# Substitutions in a minibinder against bacterial cytidine deaminase

The starting design is a 65-residue minibinder that lays its first helix against bacterial cytidine deaminase. All structures here are computed rather than measured, so every effect on binding is a prediction.

Target sequence: MNELEEKLFLLAKDHLADAYSPYSHFHVASALVTDAGEIFTGVNIENSSFGLTNCAERTAIFSWVNAGRTGKIKCLLIIGNTDRPISPCGACRQVMSEFMAPETEVILTDSQGDYERFTVEQLIPYHFTEKDIQDGANK

Starting design: DPEMYRRLFLELLRYFVRRYRMRRARGEERKARKSARAVRMLMREARELGLEEEGRRILRAMGYQ

Co-folded model of the target and the binder:
């Protein structure tokens, strides 16, 4: 990881302790930085009805939106309390494609500092888009 | 790019100062010591980045020793 990514990792690793995971004990945290250097964070927030669980990366992105959606997301890092880098679910990948440019870097990490680097496009080569909505409306 | 990193760095420093204070207030001494170590590490790096004075202003403003 480069120095910027290492700083996001340091923060996200500390933030893991804030995850609300009483059912799975699976802790996930995320940290993103904008092109202006602003940081937004999130942790997974489980619900006993698992369809209502909110993932860490969505929490981080929604926090950025709630703060006024200033600038552009430059990098988003995700950490899990796992032995391997954690992978975002399909819903989180769809949210990433809504708010992040295709070339924006996503860093998947574990608690040991192992990592995999992707772009949004590499994680979501096939995602629901504005074009898909338009095509449906024309039917 | 260098300006963006400086902001990120200072925001990270603020984050760990807040965590230290919160953890101290909750009696979470082990976690508070981890936060303090992170603050010390960041302040050492601040000297290398030319940000020591800005970092010390943050520590003073937030009541950190």
């Amino acid at each position: 990881m480069n120095e910027l990514e290492e700083k996001l990792f340091l923060l996200a690793k500390d933030h893991l302790a804030d995850a609300y995971s009483p059912y799975s004990h699976f802790h996930v945290a995320s940290a993103l930085v904008t092109d202006a250097g602003e940081i937004f964070t999130g942790v997974n927030i489980e619900n006993s009805s698992f369809g209502l669980t909110n993932c860490a990366e969505r929490t981080a992105i929604f926090s950025w939106v709630n703060a006024g959606r200033t600038g552009k997301i430059k990098c988003l890092l995700i950490i899990g309390n796992t032995d391997r880098p954690i992978s975002p679910c399909g819903a989180c990948r769809q949210v990433m494609s809504e708010f992040m440019a295709p070339e924006t870097e996503v860093i998947l990490t574990d608690s040991q500092g192992d990592y995999e680097r992707f772009t949004v496009e590499q994680l979501i080569p096939y995602h629901f888009t504005e074009k898909d909505i338009q095509d449906g409306a024309n039917k | 790019d260098p300006e963006m990193y400086r902001r990120l760095f200072l925001e990270l420093l603020r984050y760990f100062v807040r965590r230290y204070r919160m953890r101290r207030a909750r009696g979470e001494e082990r976690k508070a010591r981890k936060s303090a170590r992170a603050v010390r590490m960041l302040m050492r790096e601040a000297r290398e980045l030319g940000l020591e004075e800005e970092g010390r202003r943050i520590l003073r403003a937030m009541g950190y020793q």

At one end of the binder's first helix, Met4, Tyr5, Arg7, Leu8 and Glu11 cover a patch that includes target Leu4, the strand residues Val33 and Ile39, and the turn between those strands. Midway along, binder Phe9 and Leu12 meet target Lys7, which also forms a salt bridge with Glu45 of the binder's second helix. Farther on, binder Tyr15 and Phe16 rest against target Leu11 and Leu10, respectively, while binder Arg19 and Arg23 face the acidic patch of target Asp14 and Asp18.

Each mutant is built from and compared with the best design so far, called the parent.

## 1. Tyr15Trp and Arg19Val

The predicted verdict on the Tyr15Trp, Arg19Val mutant is strongly detrimental. In the parent, Tyr15 hydrogen-bonds to target Asp14, and Arg19 pairs with target Asp14 and Asp18. The mutant cannot be placed reliably. Losing the hydroxyl and the positive charge may explain this, though their effects cannot be separated.

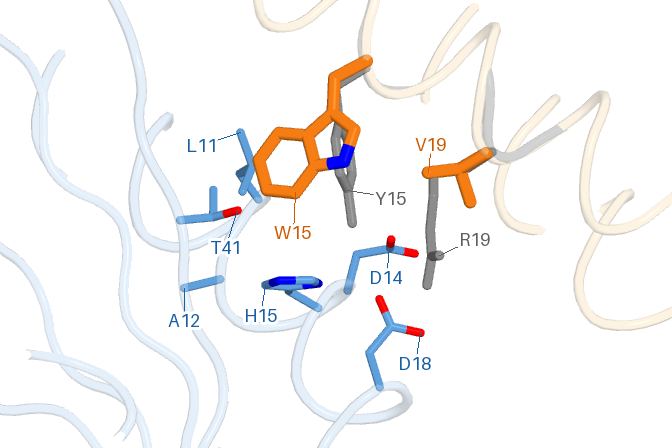
Tyr15Trp and Arg19Val overlaid on the parent's pose, with old side chains gray, new ones orange, and target residues including Leu11, Asp14 and Asp18 blue. The close-ups each come from a single predicted structure, whose polar contacts are dashed; the discussion ignores those that don't recur across predictions.

## 2. Glu11Ser

Relative to the parent, Glu11Ser leaves the predicted association essentially unchanged. Serine touches target Ile39 as glutamate does, suggesting that the negative charge adds little here. The parent stays.

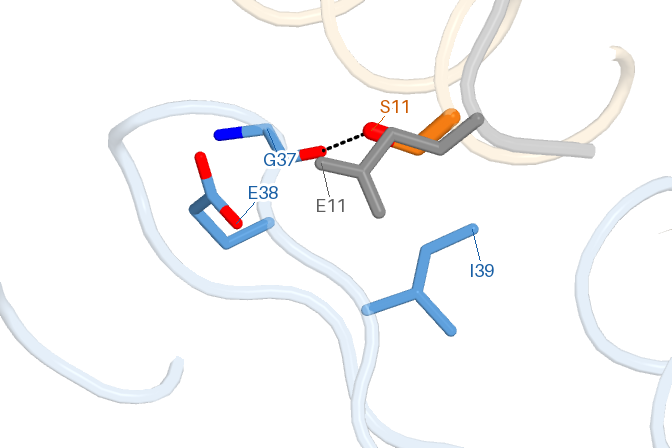
Glu11Ser beside target Gly37, Glu38 and Ile39.

## 3. Leu12Thr and Phe16Tyr

Of the parent and the Leu12Thr, Phe16Tyr mutant, the better predicted binder is the parent, by far. Its Leu12 lies against target Lys7 and Leu11, and its Phe16 against target Leu10 and Asp14. The mutant has no dependable bound arrangement. Both substitutions bring hydroxyls to a largely nonpolar contact, and either could be responsible.

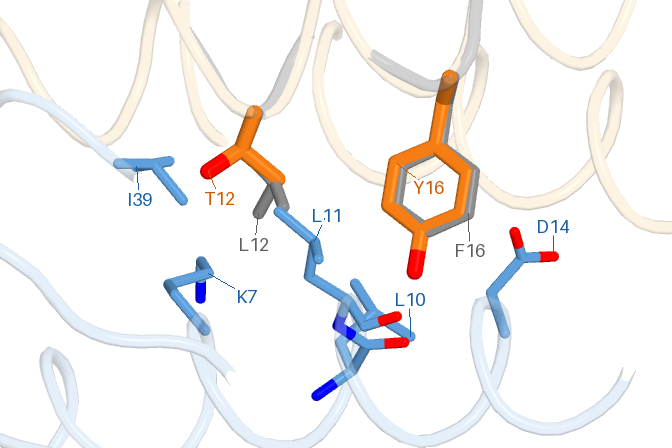
Leu12Thr and Phe16Tyr overlaid on the parent's pose near target Lys7, Leu10, Leu11 and Asp14.

## 4. Glu11Tyr

The computed verdict on Glu11Tyr is beneficial. Tyrosine keeps the contact with target Ile39 and also reaches target Leu11, while binder Leu8 picks up the target's own Leu8. Wider coverage of nonpolar surface probably accounts for the gain. This mutant becomes the parent.

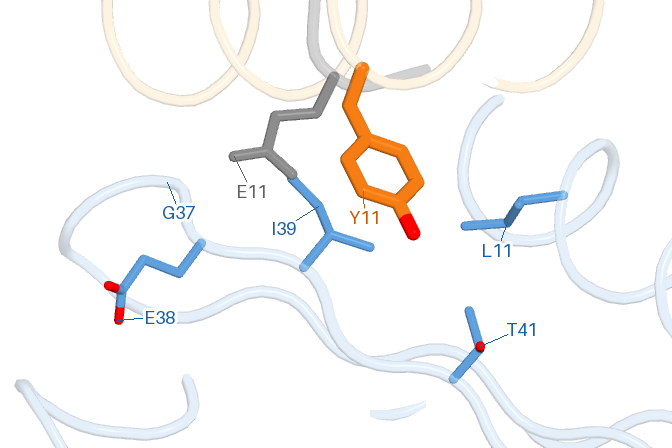
Glu11Tyr with target Leu11, Gly37 and Ile39.

## 5. Tyr11Asn

Compared with the new parent, Tyr11Asn strengthens the predicted association. Asparagine gives up target Leu11, stays against Ile39 and hydrogen-bonds to the backbone of Gly37. Nearby, binder Leu8 trades target Lys7 and Leu8 for Val33, which binder Met4 releases. A well-placed amide seems to be worth more than the ring's packing, and Asn11 is carried forward.

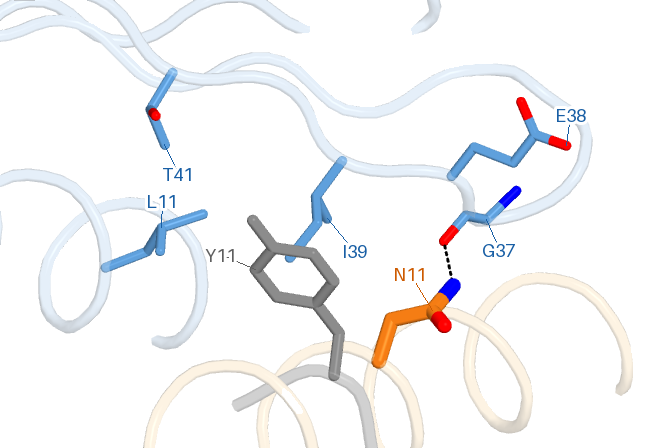
Tyr11Asn with target Leu11, Gly37 and Ile39.

## 6. Phe9Leu and Leu12Val

Between the parent and the Phe9Leu, Leu12Val mutant, the better predicted binder is the mutant. Both smaller side chains draw back from target Lys7: Leu9 only grazes it, and Val12 contacts just target Leu11. That lysine gains a hydrogen bond with binder Tyr5 and contact with binder Leu8, although binder Glu45 now sits near the like-charged target Glu3. Extra room may let the lysine settle better, but neither substitution can be credited alone. Both enter the parent.

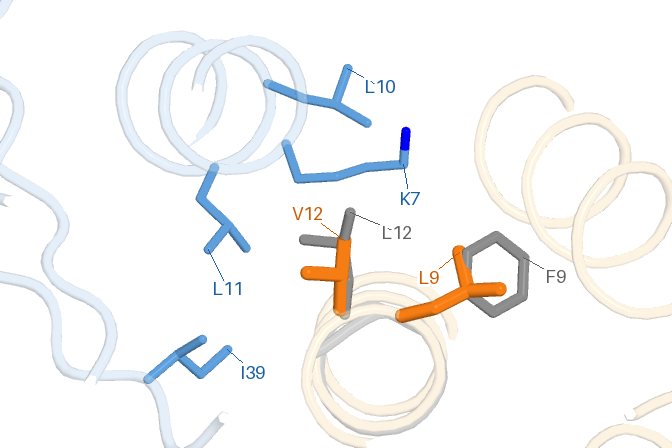
Phe9Leu and Leu12Val near target Lys7, Leu10 and Leu11.

## 7. Val12Leu and Leu42Ile

Val12Leu with Leu42Ile is predicted to be detrimental. Leu12 regains target Lys7, while Ile42, on the binder's second helix, loses the contact that leucine makes with that lysine. Binder Leu8 also leaves target Leu4. Renewed crowding and lost second-helix support are both plausible causes.

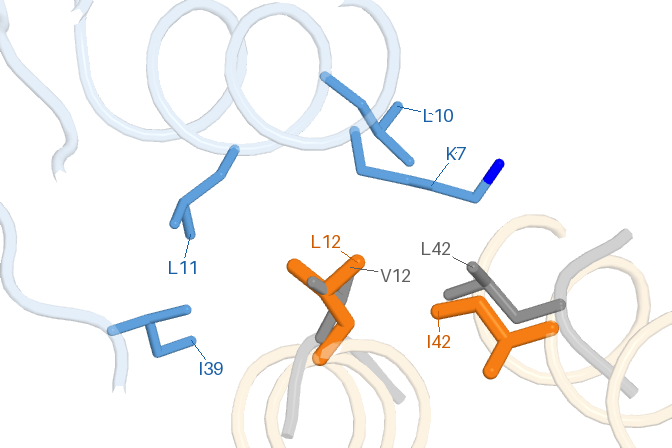
Val12Leu and Leu42Ile near target Lys7, Leu10 and Leu11.

## 8. Phe16Asn

Relative to the parent, Phe16Asn greatly weakens the modelled association. The phenyl ring covers target Leu10 and Asp14, whereas asparagine makes no lasting contact. A short polar group apparently cannot replace that surface, even with a new hydrogen bond from binder Arg19 to the backbone of target Asp14.

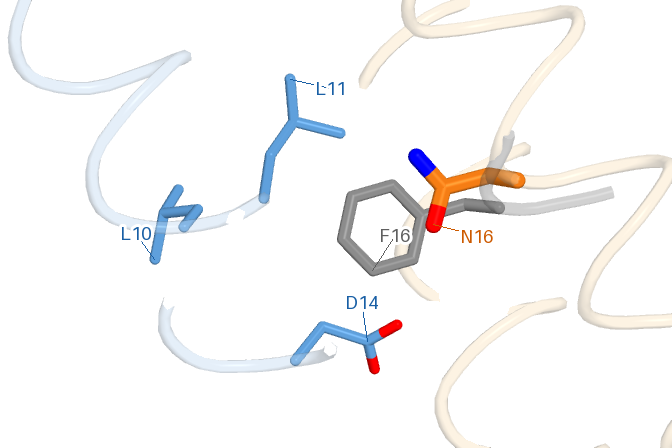
Phe16Asn facing target Leu10, Leu11 and Asp14.

## 9. Arg19Lys

Of the parent and the Arg19Lys mutant, neither is predicted to bind appreciably better. Lysine keeps the salt bridge to target Asp18 but drops the one to Asp14. A positive charge seems sufficient here, perhaps because binder Arg23 still pairs with target Asp14. The parent keeps Arg19.

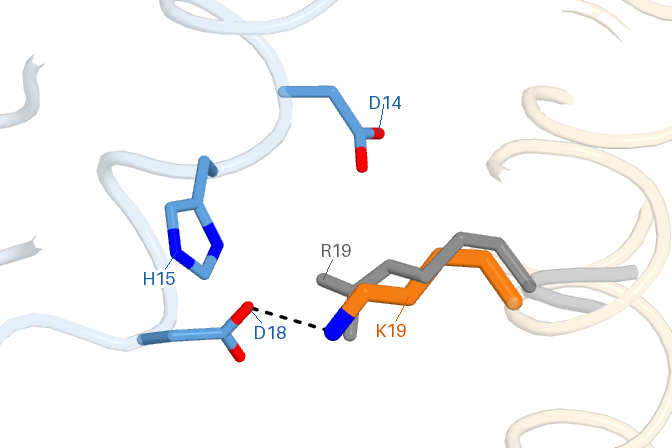
Arg19Lys beside target Asp14, His15 and Asp18.

## 10. Tyr5Arg and Leu8Arg

For Tyr5Arg with Leu8Arg, the computed verdict is strongly detrimental. Position 5 keeps target Glu3 but loses Leu4 and the hydrogen bond to Lys7. Arg8 forms a salt bridge with target Glu3 and leaves Val33. Binder Met4 and Arg7 lose contacts too. The new ion pair probably cannot repay the disruption of nonpolar packing, though each substitution's share is unknown.

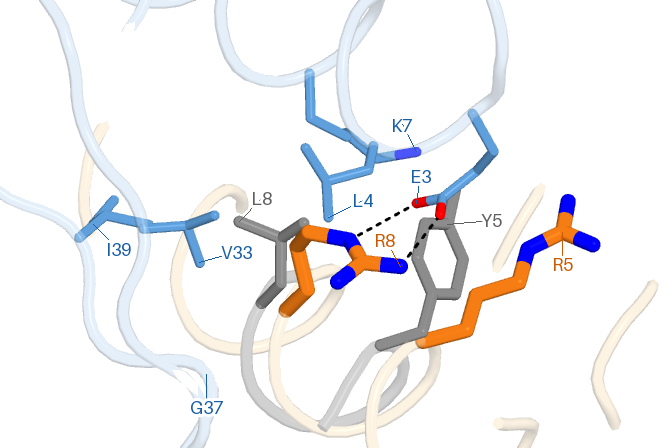
Tyr5Arg and Leu8Arg among target Glu3, Leu4, Lys7 and Val33.

## 11. Arg23Trp

Against the parent, Arg23Trp makes no real difference to the predicted association. The salt bridge to target Asp14 disappears, and tryptophan finds no stable partner. This outlying ion pair therefore looks dispensable while binder Arg19 is present. The substitution is not kept.

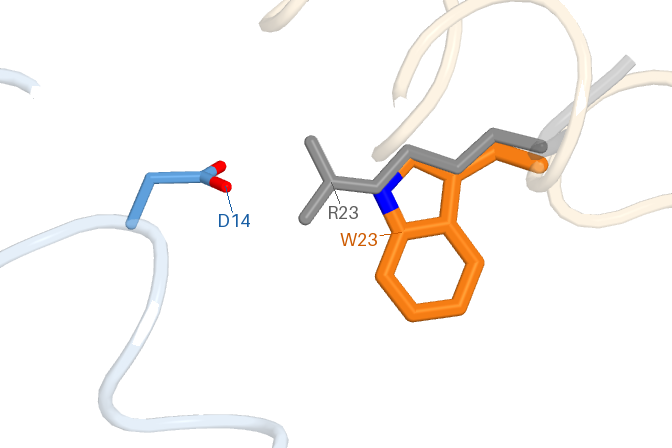
Arg23Trp near target Asp14.

## 12. Glu45Phe

Of the parent and the Glu45Phe mutant, the parent is expected to bind better. Phenylalanine leans on target Lys7 but cannot replace the salt bridge, and binder Tyr5 loses its hydrogen bond to the same lysine. These polar links appear to outweigh any relief of repulsion from target Glu3.

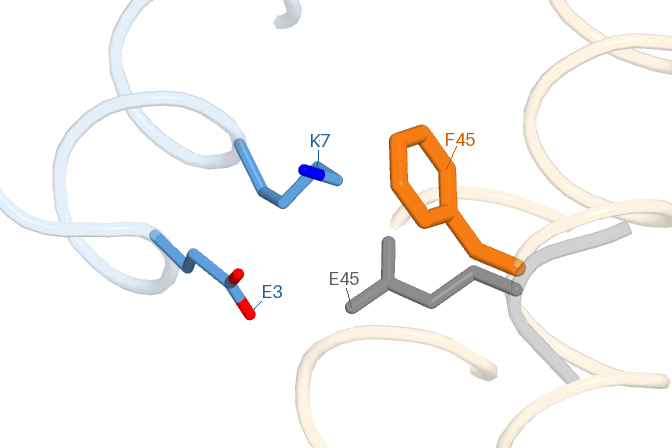
Glu45Phe with target Glu3 and Lys7.

## 13. Met4Ala and Leu9Arg

The predicted effect of Met4Ala with Leu9Arg is severely detrimental. In the parent, Met4 nestles among target Leu4, Asp35, Ala36, Gly37 and Lys74, while Leu9 only brushes target Lys7. No trustworthy placement emerges for the mutant. Alanine may leave a hollow, arginine may repel the neighbouring lysine, or both.

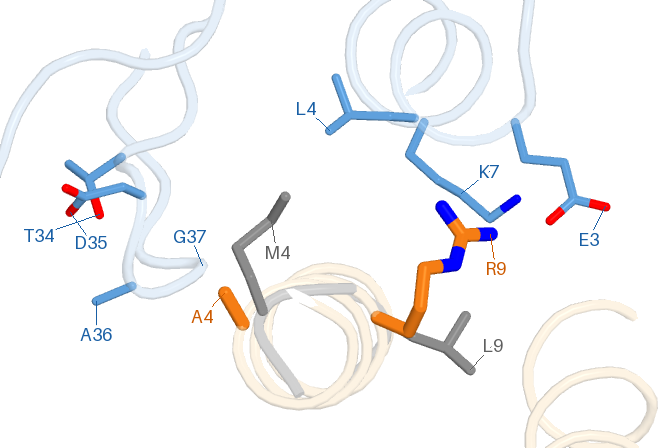
Met4Ala and Leu9Arg overlaid on the parent's pose near target Leu4, Lys7, Asp35, Ala36 and Gly37.

## 14. Leu8Gln

Relative to the parent, Leu8Gln weakens the computed association. Glutamine keeps target Leu4 and Val33, loses Lys7, and adds a hydrogen bond to the Leu4 backbone. That bond probably fails to offset the cost of taking an amide out of water and into nonpolar surroundings.

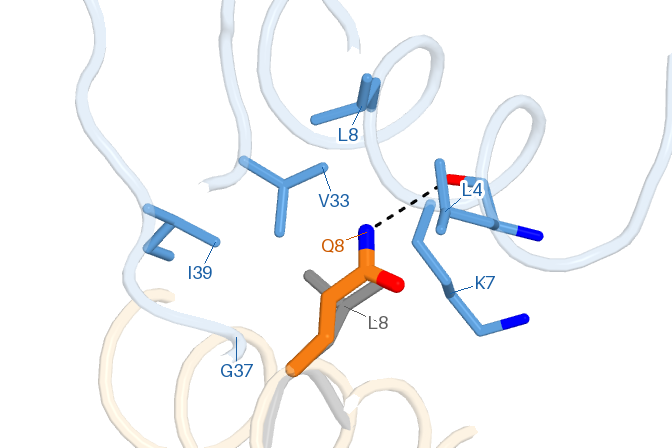
Leu8Gln among target Leu4, Lys7, Val33 and Ile39.

## 15. Leu8Glu

Between the parent and the Leu8Glu mutant, the parent is by far the better predicted binder. Glutamate retains target Leu4, Lys7 and Val33 and even adds Ile39, but binder Met4 slips from target Ala36 and Gly37, and binder Val12 from target Leu11. Burying a charge generally costs more than burying an amide, which would explain a larger setback than with glutamine.

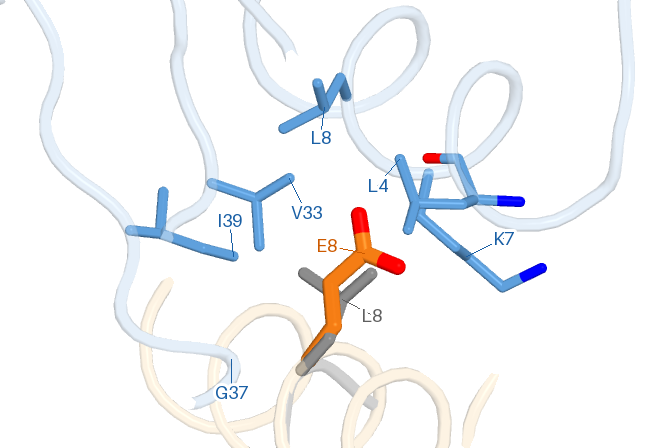
Leu8Glu among target Leu4, Lys7, Val33 and Ile39.

## 16. Arg7Gln

The predicted verdict on Arg7Gln is inconsequential. Arginine hydrogen-bonds to the backbone of target Ala36, whereas glutamine merely skims Ala36 and Gly37. That bond seems to contribute little, and the parent is retained.

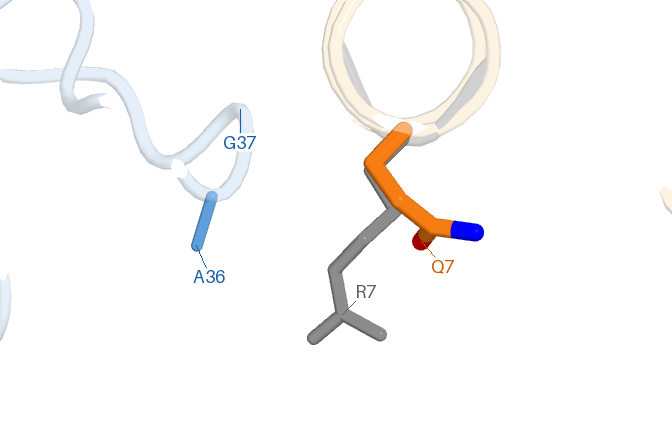
Arg7Gln beside target Ala36 and Gly37.

## 17. Val12Trp

Compared with the parent, Val12Trp sharply weakens the predicted association. Valine sits against target Leu11 in the middle of the interface, and with tryptophan there the binder has no reliable placement. The indole is probably too bulky to fit between the helices.

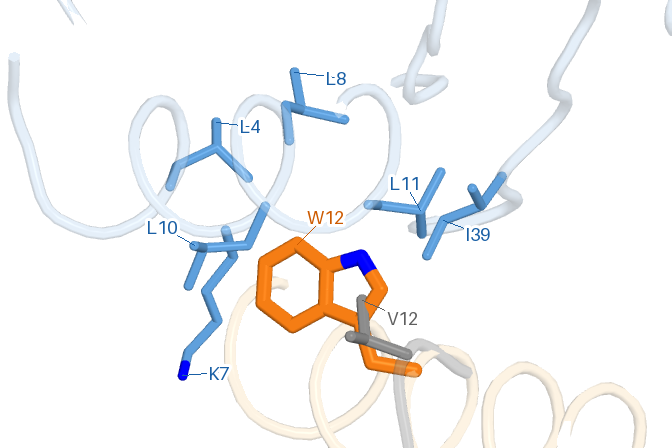
Val12Trp overlaid on the parent's pose near target Lys7, Leu10, Leu11 and Ile39.

## 18. Tyr15Leu

Of the parent and the Tyr15Leu mutant, the better modelled binder is the parent. Leucine keeps target Leu11 and adds Ile39, but gives up both packing and a hydrogen bond with Asp14. Binder Leu8 and Val12 also reach target Ile39, yet the added nonpolar contact apparently does not replace tyrosine's hold on the aspartate.

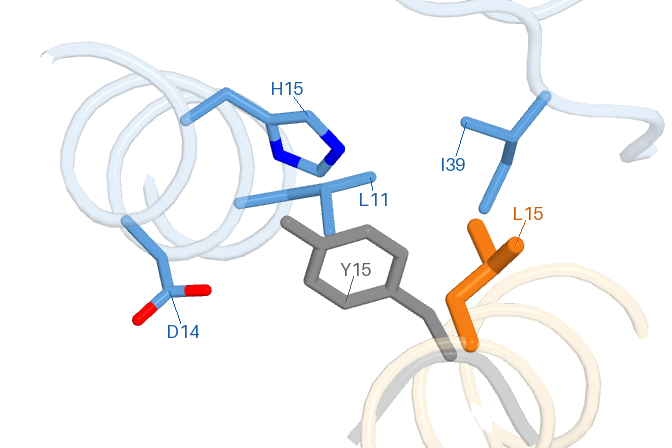
Tyr15Leu with target Leu11, Asp14 and Ile39.

## 19. Arg19Asp

The computed verdict on Arg19Asp is detrimental. Salt bridges to target Asp14 and Asp18 give way to a negative charge close to Asp14, and binder Arg23 loses its bridge as well. Since lysine is tolerated here, the reversed charge is the likely cause. The parent stands.

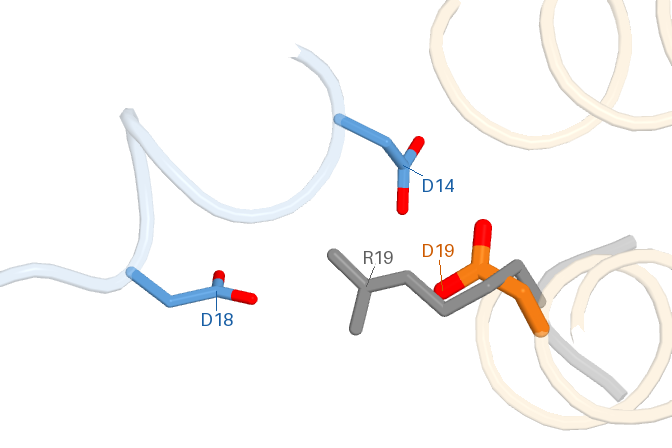
Arg19Asp facing target Asp14 and Asp18.

## The resulting design and what the target favors

The best design overall is mutant 6, which differs from the start by Phe9Leu, Glu11Asn and Leu12Val. It is predicted to bind far better than the starting design, and its interface is modelled with confidence.

Final design: DPEMYRRLLLNVLRYFVRRYRMRRARGEERKARKSARAVRMLMREARELGLEEEGRRILRAMGYQ

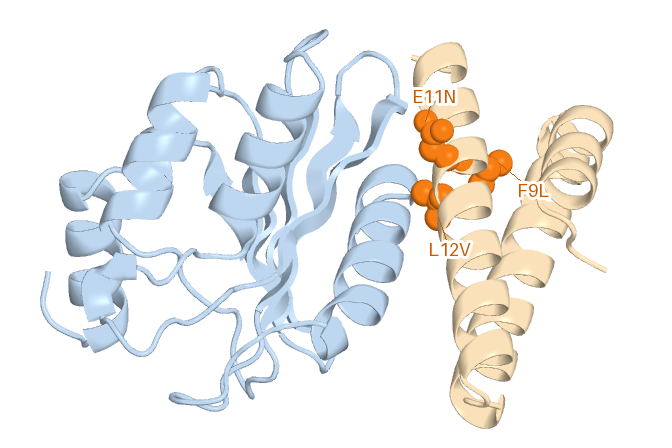
The whole final complex, with the target pale blue, the binder pale orange and the side chains that differ from the start as orange spheres.

The predictions favor a nonpolar core along the binder's first helix: leucine at position 8 against target Leu4 and Val33, a compact valine at 12 against target Leu11, and phenylalanine at 16 over target Leu10. Support for valine over leucine at 12, and for binder Met4, Tyr5, Leu9 and Leu42, comes only from paired substitutions and is less certain.

Around that core, they favor polar side chains with specific partners: asparagine at 11 for the backbone of target Gly37, tyrosine at 15 for target Asp14, arginine or lysine at 19 for the acidic patch, and glutamate at 45 for target Lys7. Binder positions 7 and 23 each tolerate the one replacement tried.

The changes to avoid, by these predictions, are a polar or charged side chain at 8, great bulk at 12, a small polar residue at 16, a negative charge at 19, and loss of the polar groups at 15 and 45.